# Reshaping an antibody Fv against an AIG2 family protein

The surface covered by this antibody Fv took in the N-terminus of its target, several strands bearing hydrophobic side chains, and a charged loop leading into a helix. The target was an AIG2 family protein from Clostridiaceae, possibly a single domain of it.

Target sequence: MTECIFVYGSLMDGFFNYDKYLKGKVLTSKKVKTTGKLFHMKKEGYPALLKGDDVVYGELITIKDFENNLKAMDAMEGFLGENNPDNEYNRMLIDVQLLDTDKLNNSSSIHHETIKAYAYMYNYNETKVNKDNLVYIKHGDWRKYMNT

Starting Fv: VH: DVQLQESGPSLVKPSQTLSLTCSVTGDSVTSSIQSWIRKFPGNRLEYMGYVLVVVLTNYNPSLKSRISITRDTSKNQYYLDLNSVTTEDTATYYCANLLRLYWGQGTLVTVSA VL: DIVLTQSPATLSVTPGNSVSLSCRASQSISSDLHWYQQKSHESPRLLIKYATTLESGIPSRFSGSGSGTDFTLSINSVETEDFGMYFCQQLESTPLTFGGGTKLEIK

Predicted structure:
């Protein structure tokens, strides 16, 4: 069980789904990283996170009224239920870590602590996805990508 | 399903450190906000602070110089340390989860010579 | 810090009558307010979350209303088990704060 959510795209502060779904509802927020492979979807205008070995940056949040707001996020992300092939994104439990910049204020033991968080992982299907629509973001930072 | 239980001494002398443990059962709480709240004689409730991970703490500014809230996820436990107590710290101490809104049973701590 | 002012401090009521308890915030807290009941020697019991949402297992005679700065807990047809302390709590910003409480007692 986790009360933490990893957001890496349009649900981050300053992007369009934050204002709609999260504004006024975020109790805590911290910049964090995970492992994966990040793409931008050109037609949709939002990112796809897949499994992989790259570093991917985002925000770890906790939200007020967790159960109701998680249901709203599930609906927005197109998560229809576990193992549904029609899911746009799958809500999965992932490991996230604090950024190395926190080492300046902490003992060595805490910069290796992992945190369990929900994340919306893209439901990739090779037969349905046009590869020309995906832009690989090797540096793993969608905020940076959208600002350049 | 989730149960929170406070434990620790019921009597602490002035100038000592008050140390309490919150034990969590009935669910895994590896990434939960856990807080401490106290109730003074006269029924005033005070939020003391919370911890999520070691670096994500929030303390009531009135206590910031004296308080530490920590966790041990391998034991499903959270801890309160309150330094340099006085008789004004006599209260019933509760651990609670702020997002799931569960409260422990509370433990009375008396600070007396 | 956000101050929550509860009134009245004590409310005497005959069982079967209805009552309203007030909580006023020193600044807008939107709907980020919880209501708790606490009986002697027990932990607080959540009644209403986010100003208006009745907690599962709480009798429907309890209801909450309000937003912004003015909030009300209503109890229709008070029962003998309802006597005790009632607290409001805000979750808008840290430090989280509680009201001073209203004691509901038998008239």
């Amino acid at each position: 069980m986790t009360e933490c959510i990893f957001v890496y795209g349009s649900l981050m502060d300053g992007f369009f789904n934050y204002d709609k779904y999260l504004k006024g509802k975020v109790l805590t927020s911290k910049k964090v990283k995970t492992t994966g492979k990040l793409f931008h979807m050109k037609k949709e205008g939002y990112p796809a996170l897949l499994k992989g070995d790259d570093v991917v940056y985002g925000e770890l949040i906790t939200i007020k009224d967790f159960e109701n707001n998680l249901k709203a996020m599930d609906a927005m992300e197109g998560f229809l239920g576990e193992n549904n092939p029609d899911n746009e994104y799958n809500r999965m439990l992932i490991d996230v870590q604090l950024l190395d910049t926190d080492k300046l204020n902490n003992s060595s033991s805490i910069h290796h602590e992992t945190i369990k968080a929900y994340a919306y992982m893209y439901n990739y299907n090779e037969t349905k996805v046009n590869k020309d629509n995906l832009v690989y973001i090797k540096h793993g930072d969608w905020r940076k990508y959208m600002n350049t | 399903d989730v149960q929170l239980q406070e434990s620790g001494p019921s009597l602490v002398k002035p100038s000592q450190t008050l140390s309490l443990t919150c034990s969590v059962t009935g669910d895994s709480v590896t990434s939960s906000i856990q807080s401490w709240i106290r109730k003074f004689p006269g029924n005033r409730l005070e939020y003391m602070g919370y911890v999520l991970v070691v670096v994500l703490t929030n303390y009531n500014p009135s206590l910031k110089s004296r308080i530490s809230i920590t966790r041990d996820t391998s034991k499903n436990q959270y801890y309160l340390d309150l330094n340099s107590v006085t008789t004004e710290d006599t209260a019933t101490y509760y651990c609670a989860n702020l997002l799931r809104l569960y409260w422990g049973q509370g433990t009375l701590v008396t600070v007396s010579a | 810090d956000i101050v929550l002012t509860q009134s009245p401090a004590t409310l005497s009521v005959t069982p079967g009558n209805s009552v309203s308890l007030s909580c006023r915030a020193s600044q807008s807290i939107s709907s980020d307010l919880h209501w708790y009941q606490q009986k002697s020697h027990e932990s607080p019991r959540l009644l209403i979350k986010y100003a208006t949402t009745l907690e599962s297992g709480i009798p429907s005679r309890f209801s909450g209303s309000g937003s912004g700065t003015d909030f009300t807990l209503s109890i229709n047809s008070v029962e003998t088990e309802d006597f005790g302390m009632y607290f409001c709590q805000q979750l808008e910003s840290t430090p989280l704060t509680f009201g001073g409480g209203t004691k509901l007692e038998i008239k």

Numbering runs sequentially along each chain, and residues without a heavy-chain or light-chain label belong to the target. Every gain, loss and unchanged result below, like every structure, was computed rather than measured.

## 1. Heavy-chain V54N

Heavy-chain Val54, in CDR-H2, only grazed target Glu113. With asparagine in its place, the Fv was predicted to bind better than the starting design, and the replacement was kept.

The new side chain had equally little contact. Elsewhere, light-chain Glu92 gained a salt bridge to Lys64, while heavy-chain Arg71 lost one to Glu113. These contacts offered no clear explanation for the gain.

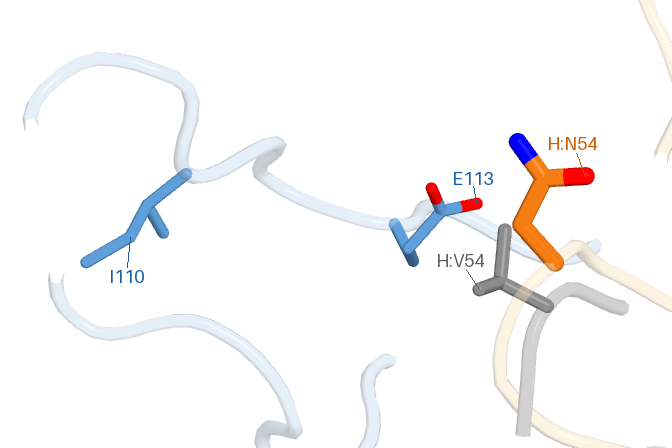
Heavy-chain V54N, with the old side chain in gray, the new one in orange, and target Ile110 and Glu113 in blue. The close-ups each come from a single predicted structure, whose polar contacts are dashed; the discussion ignores those that don't recur across predictions.

## 2. Heavy-chain I33L and L56I, light-chain Y50F

Heavy-chain Ile33 in CDR-H1 rested on Thr62 and hydrogen-bonded through its backbone to Glu3, while heavy-chain Leu56 in CDR-H2 touched Lys30 and Leu98. Light-chain Tyr50 in CDR-L2 lay against Lys64 and Asp65, hydrogen-bonding to the latter's backbone. Predicted affinity rose, and all three replacements entered the best design so far.

Heavy-chain Leu33 additionally reached Leu27, heavy-chain Ile56 kept the same partners, and light-chain Phe50 retained the packing without the hydrogen bond. Heavy-chain Thr30 also gained hydrogen bonds to Met1. A closer hydrophobic fit may have helped, but no single replacement could be credited.

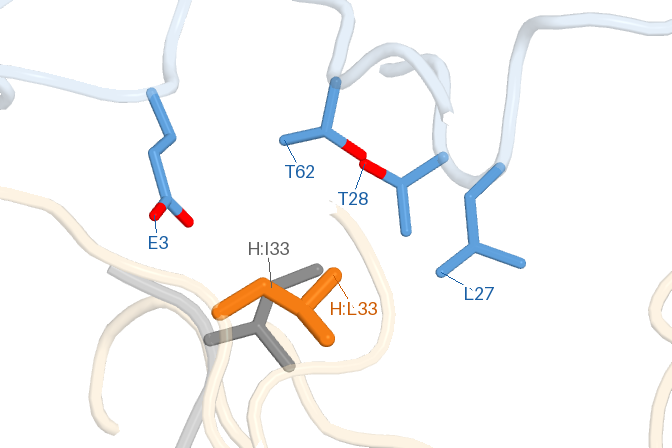
Heavy-chain I33L with target Glu3, Leu27, Thr28 and Thr62.

## 3. Heavy-chain L99V

Heavy-chain Leu99, in CDR-H3, nestled among Glu3, Leu27, Thr62 and Ile63, and its backbone hydrogen-bonded to those of Asp65 and Phe66. The valine mutant came out behind the best design so far in the prediction, so leucine stayed.

Valine touched only Glu3 and Phe66, and the backbone bonds disappeared. Shorter and branched closer to the main chain, it probably could not reach the hydrophobic patch while holding the loop in place.

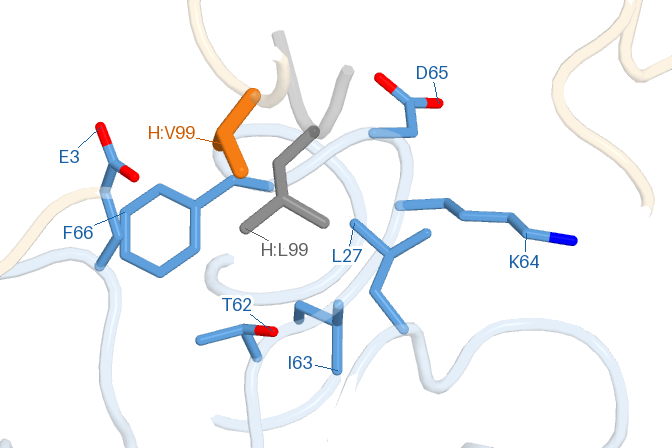
Heavy-chain L99V with target Glu3, Leu27 and the stretch from Thr62 to Phe66.

## 4. Light-chain D32S

Light-chain Asp32, in CDR-L1, lay against Lys64 and formed a salt bridge with it. Replacement by serine was predicted to impair binding and was dropped.

Serine still hydrogen-bonded to the lysine, but a neutral hydroxyl was probably a poor substitute for a carboxylate beside that positive charge.

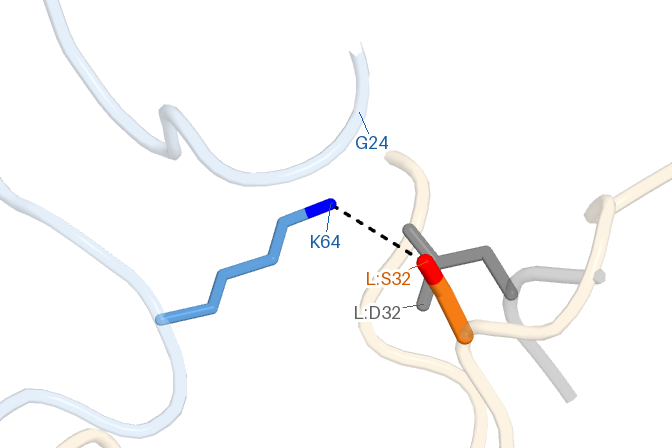
Light-chain D32S with target Gly24 and Lys64.

## 5. Heavy-chain S31Y and L99H, light-chain L91Y

Heavy-chain Ser31 in CDR-H1 made backbone hydrogen bonds to Thr2 and Glu3, and heavy-chain Leu99 occupied the patch around Leu27. Light-chain Leu91 in CDR-L3 held Lys64 through packing and a backbone hydrogen bond. Computed binding went down sharply, and none of the replacements was kept.

Heavy-chain Tyr31 spread over Thr2, Ile115 and Lys116, but light-chain Tyr91 lost the bond to Lys64. Heavy-chain His99, like valine before it, touched only Glu3 and Phe66. A polar ring may have suited that patch poorly, although its share of the loss could not be separated out.

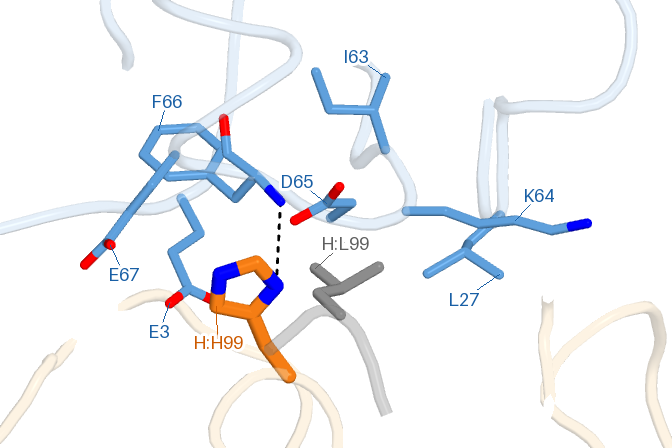
Heavy-chain L99H with target Glu3, Leu27 and the stretch from Ile63 to Glu67.

## 6. Heavy-chain S32K

Heavy-chain Ser32, in CDR-H1, hydrogen-bonded to Glu3. The lysine mutant was predicted to bind far worse and was set aside.

Lysine lay along Met1 and Glu3 and bonded to the Met1 backbone, but formed no salt bridge. Meanwhile, heavy-chain Thr30 lost its hydrogen bonds to Met1. The long side chain probably crowded the target's N-terminus, a reminder that an opposite charge needs room and suitable geometry to pair.

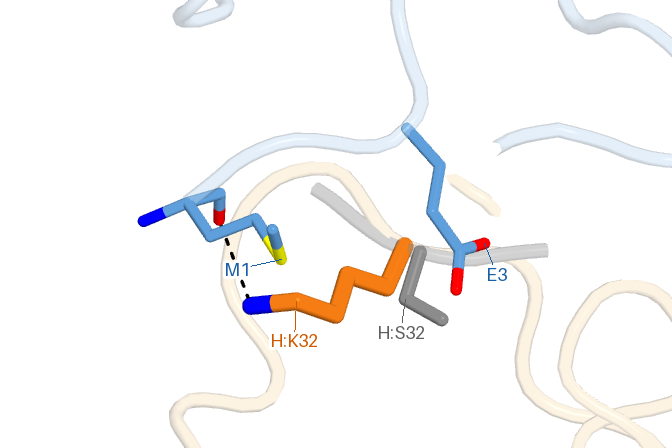
Heavy-chain S32K with target Met1 and Glu3.

## 7. Heavy-chain V29I

Heavy-chain Val29, also in CDR-H1, had only glancing contact with Met1. Isoleucine was predicted to improve binding, and this mutant became the best design so far.

The larger residue hardly touched Met1 either, but heavy-chain Val2 and Asp27 now did. Heavy-chain Ser31 gained contact with Lys116 while losing its backbone bond to Glu3, and heavy-chain Leu33 lost contact with Leu27. The extra carbon may have acted indirectly, settling the loop around the target's N-terminus.

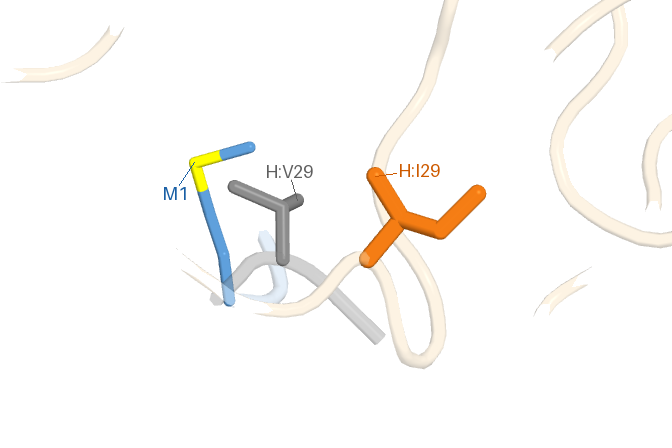
Heavy-chain V29I with target Met1.

## 8. Heavy-chain S28R

Heavy-chain Ser28, in CDR-H1, shared a backbone-to-backbone hydrogen bond with Met1. With arginine there, predicted affinity stayed about the same, and serine was retained.

The bond survived, and heavy-chain Ser31 regained its backbone bond to Glu3. A contact made through the main chain plausibly depended little on the side chain.

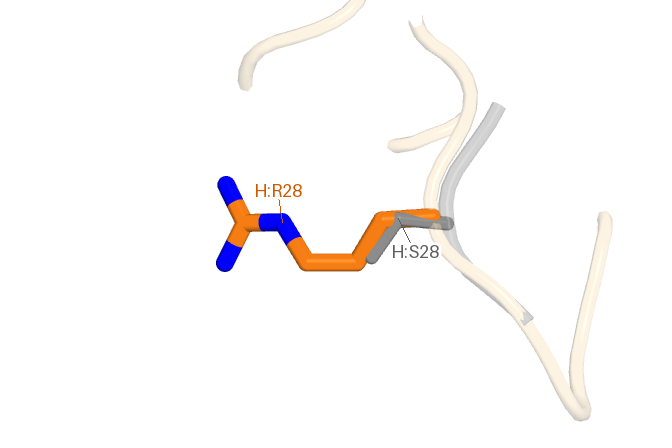
Heavy-chain S28R, with no target residue near enough to be drawn.

## 9. Heavy-chain S28R and I29V, light-chain T94L

Heavy-chain Ser28 bonded to the Met1 backbone, heavy-chain Ile29 skimmed the same residue, and light-chain Thr94 in CDR-L3 had no lasting target contact. Predicted affinity fell when all three were replaced, leaving the best design so far unchanged.

Heavy-chain Arg28 kept the backbone bond, heavy-chain Val29 rested on Met1, and light-chain Leu94 reached Leu27. However, heavy-chain Ser31 and Ser32 lost contacts with Met1. Undoing the earlier gain at heavy-chain position 29 may have contributed, but this mutant could not apportion the loss.

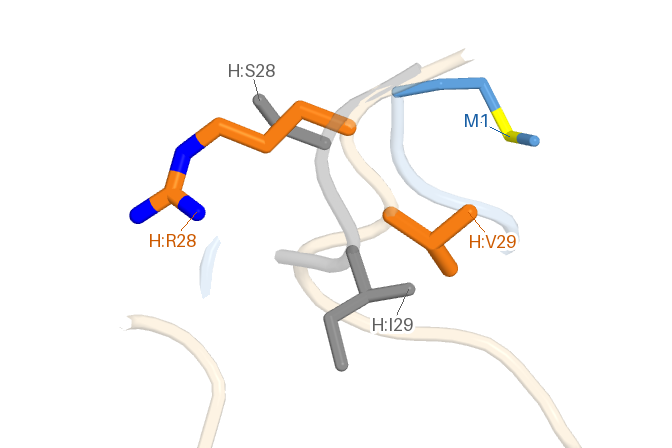
Heavy-chain S28R and I29V with target Met1.

## 10. Light-chain T94L

Light-chain Thr94, without a consistent partner on the target, was now replaced alone. The mutant was predicted to bind worse than the best design so far and was discarded.

Leucine again reached Leu27, but heavy-chain Val2 and Thr30 lost contacts with Met1, and heavy-chain Leu99 no longer touched Lys64. The added hydrophobic contact may have shifted the Fv at the expense of more useful interactions.

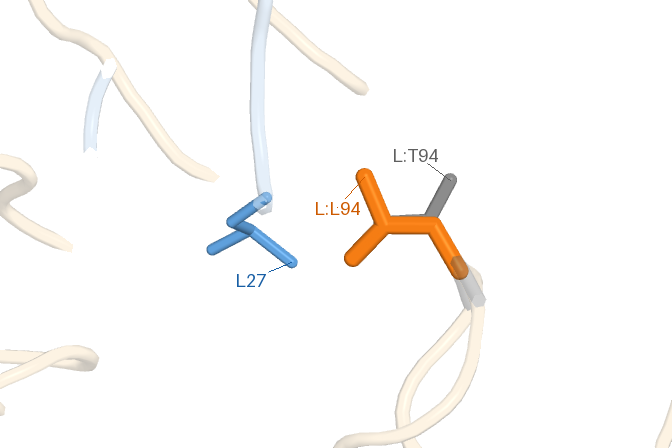
Light-chain T94L with target Leu27.

## 11. Heavy-chain T30L, S31M and N97K

Heavy-chain Thr30 and Ser31 both hydrogen-bonded to Met1 and touched Lys116, while heavy-chain Asn97 in CDR-H3 hydrogen-bonded to Glu3. This mutant came out far behind in the prediction and was not carried forward.

Heavy-chain Leu30 and Lys97 made no stable target contact. Heavy-chain Met31 lay against Thr2, Ile115 and Lys116 and bonded to the Glu3 backbone, but much of the hold on Met1 vanished. Together, the larger side chains probably dismantled a network that small polar residues had supported.

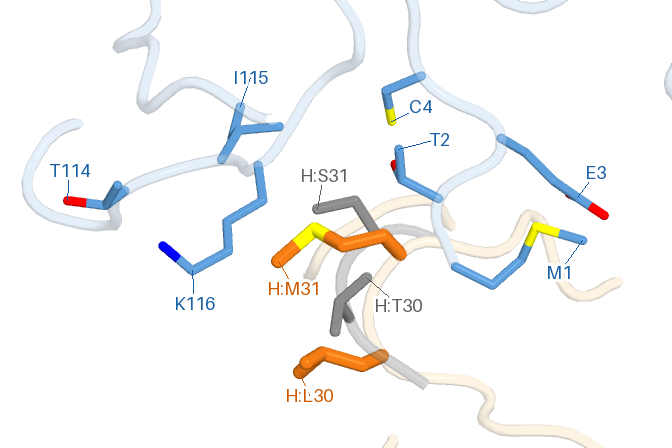
Heavy-chain S31M and T30L with target Met1 to Cys4 and Thr114 to Lys116.

## 12. Heavy-chain I56T and L99R, light-chain L96E

Heavy-chain Ile56 touched Lys30 and Leu98, heavy-chain Leu99 sat among Glu3, Leu27, Thr62 and Lys64, and light-chain Leu96 in CDR-L3 brushed Leu27. Predicted affinity fell steeply, and the replacements were rejected.

The Fv could not be placed reliably on the target, so its new contacts were unknown. Exchanging hydrophobic residues for polar or charged ones, especially near Leu27, was a plausible but unconfirmed cause.

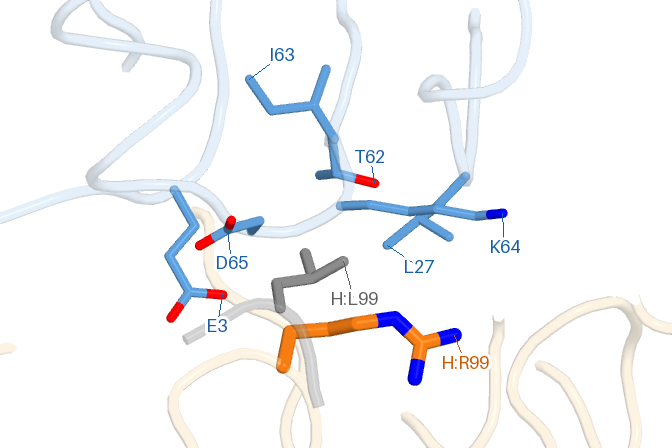
Heavy-chain L99R with target Glu3, Leu27 and the stretch from Thr62 to Asp65.

## 13. Heavy-chain R100F

Heavy-chain Arg100, in CDR-H3, formed salt bridges with Glu3 and Glu67, hydrogen-bonded to the Thr2 backbone, and lay against Met1, Glu3 and Phe66. Phenylalanine was predicted to impair binding severely, so arginine remained.

The ring preserved the packing but none of the polar interactions. Bulk alone apparently could not replace a positive, hydrogen-bonding group between two glutamates.

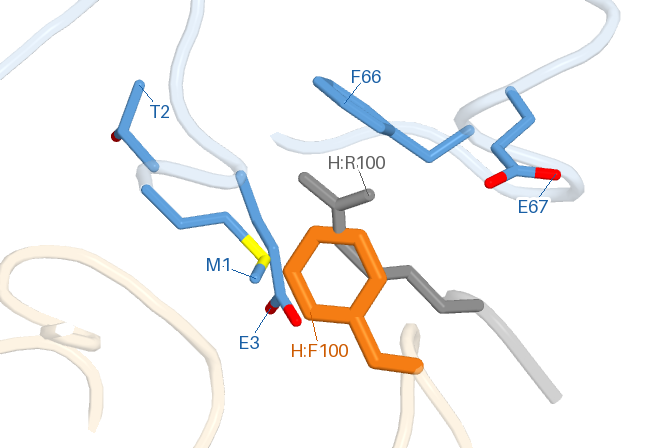
Heavy-chain R100F with target Met1, Thr2, Glu3, Phe66 and Glu67.

## 14. Light-chain S30D

Light-chain Ser30, in CDR-L1, had no persistent contact with the target. Computed binding was essentially unchanged with aspartate, which was not adopted.

The aspartate found no partner either, so its charge probably lay too far from the target to matter.

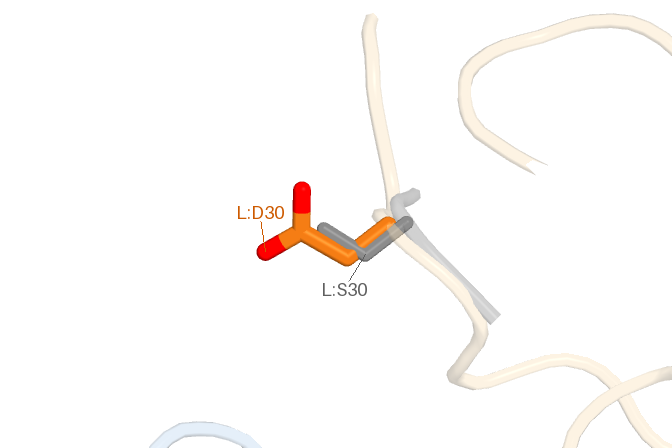
Light-chain S30D, with no target residue close enough to show.

## The resulting design and what the target favored

The best design overall was mutant 7, carrying heavy-chain V29I, I33L, V54N and L56I with light-chain Y50F. It was predicted to bind far better than the starting Fv, although confidence in its modelled interface was moderate.

Final Fv: VH: DVQLQESGPSLVKPSQTLSLTCSVTGDSITSSLQSWIRKFPGNRLEYMGYVLVNVITNYNPSLKSRISITRDTSKNQYYLDLNSVTTEDTATYYCANLLRLYWGQGTLVTVSA VL: DIVLTQSPATLSVTPGNSVSLSCRASQSISSDLHWYQQKSHESPRLLIKFATTLESGIPSRFSGSGSGTDFTLSINSVETEDFGMYFCQQLESTPLTFGGGTKLEIK

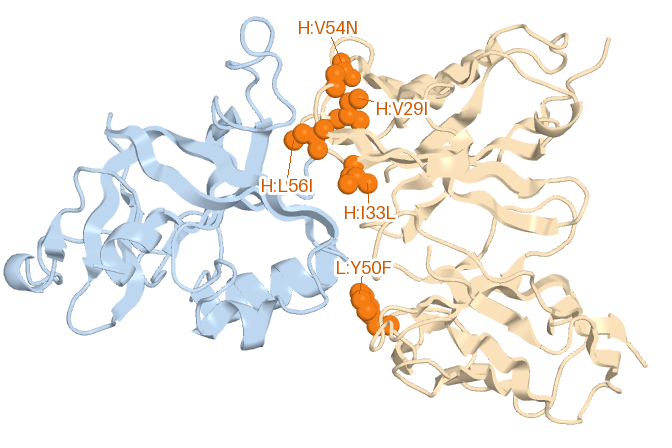
The whole final complex, with the target in pale blue, the Fv in pale orange, and side chains that differ from the start as orange spheres.

The predictions favored a CDR-H3 with leucine at heavy-chain position 99, against Leu27 and Thr62, and arginine at heavy-chain position 100, between Glu3 and Glu67. They also favored an acidic partner for Lys64 at light-chain position 32. Around the target's N-terminus they preferred isoleucine at heavy-chain position 29 and a small polar residue at heavy-chain position 32. Asparagine was preferred to valine at heavy-chain position 54, for no evident reason.

Combined replacements gave less direct support for small polar residues at heavy-chain positions 30, 31 and 97, and for hydrophobic ones at heavy-chain positions 33 and 56 and light-chain position 50.

The predictions argued against crowding the hydrogen bonds around Met1 and Glu3 with long side chains, removing the charge of heavy-chain Arg100 or light-chain Asp32, and making heavy-chain Leu99 shorter or, less certainly, more polar. They also disfavored leucine at light-chain position 94, where a new contact came with losses across the existing interface.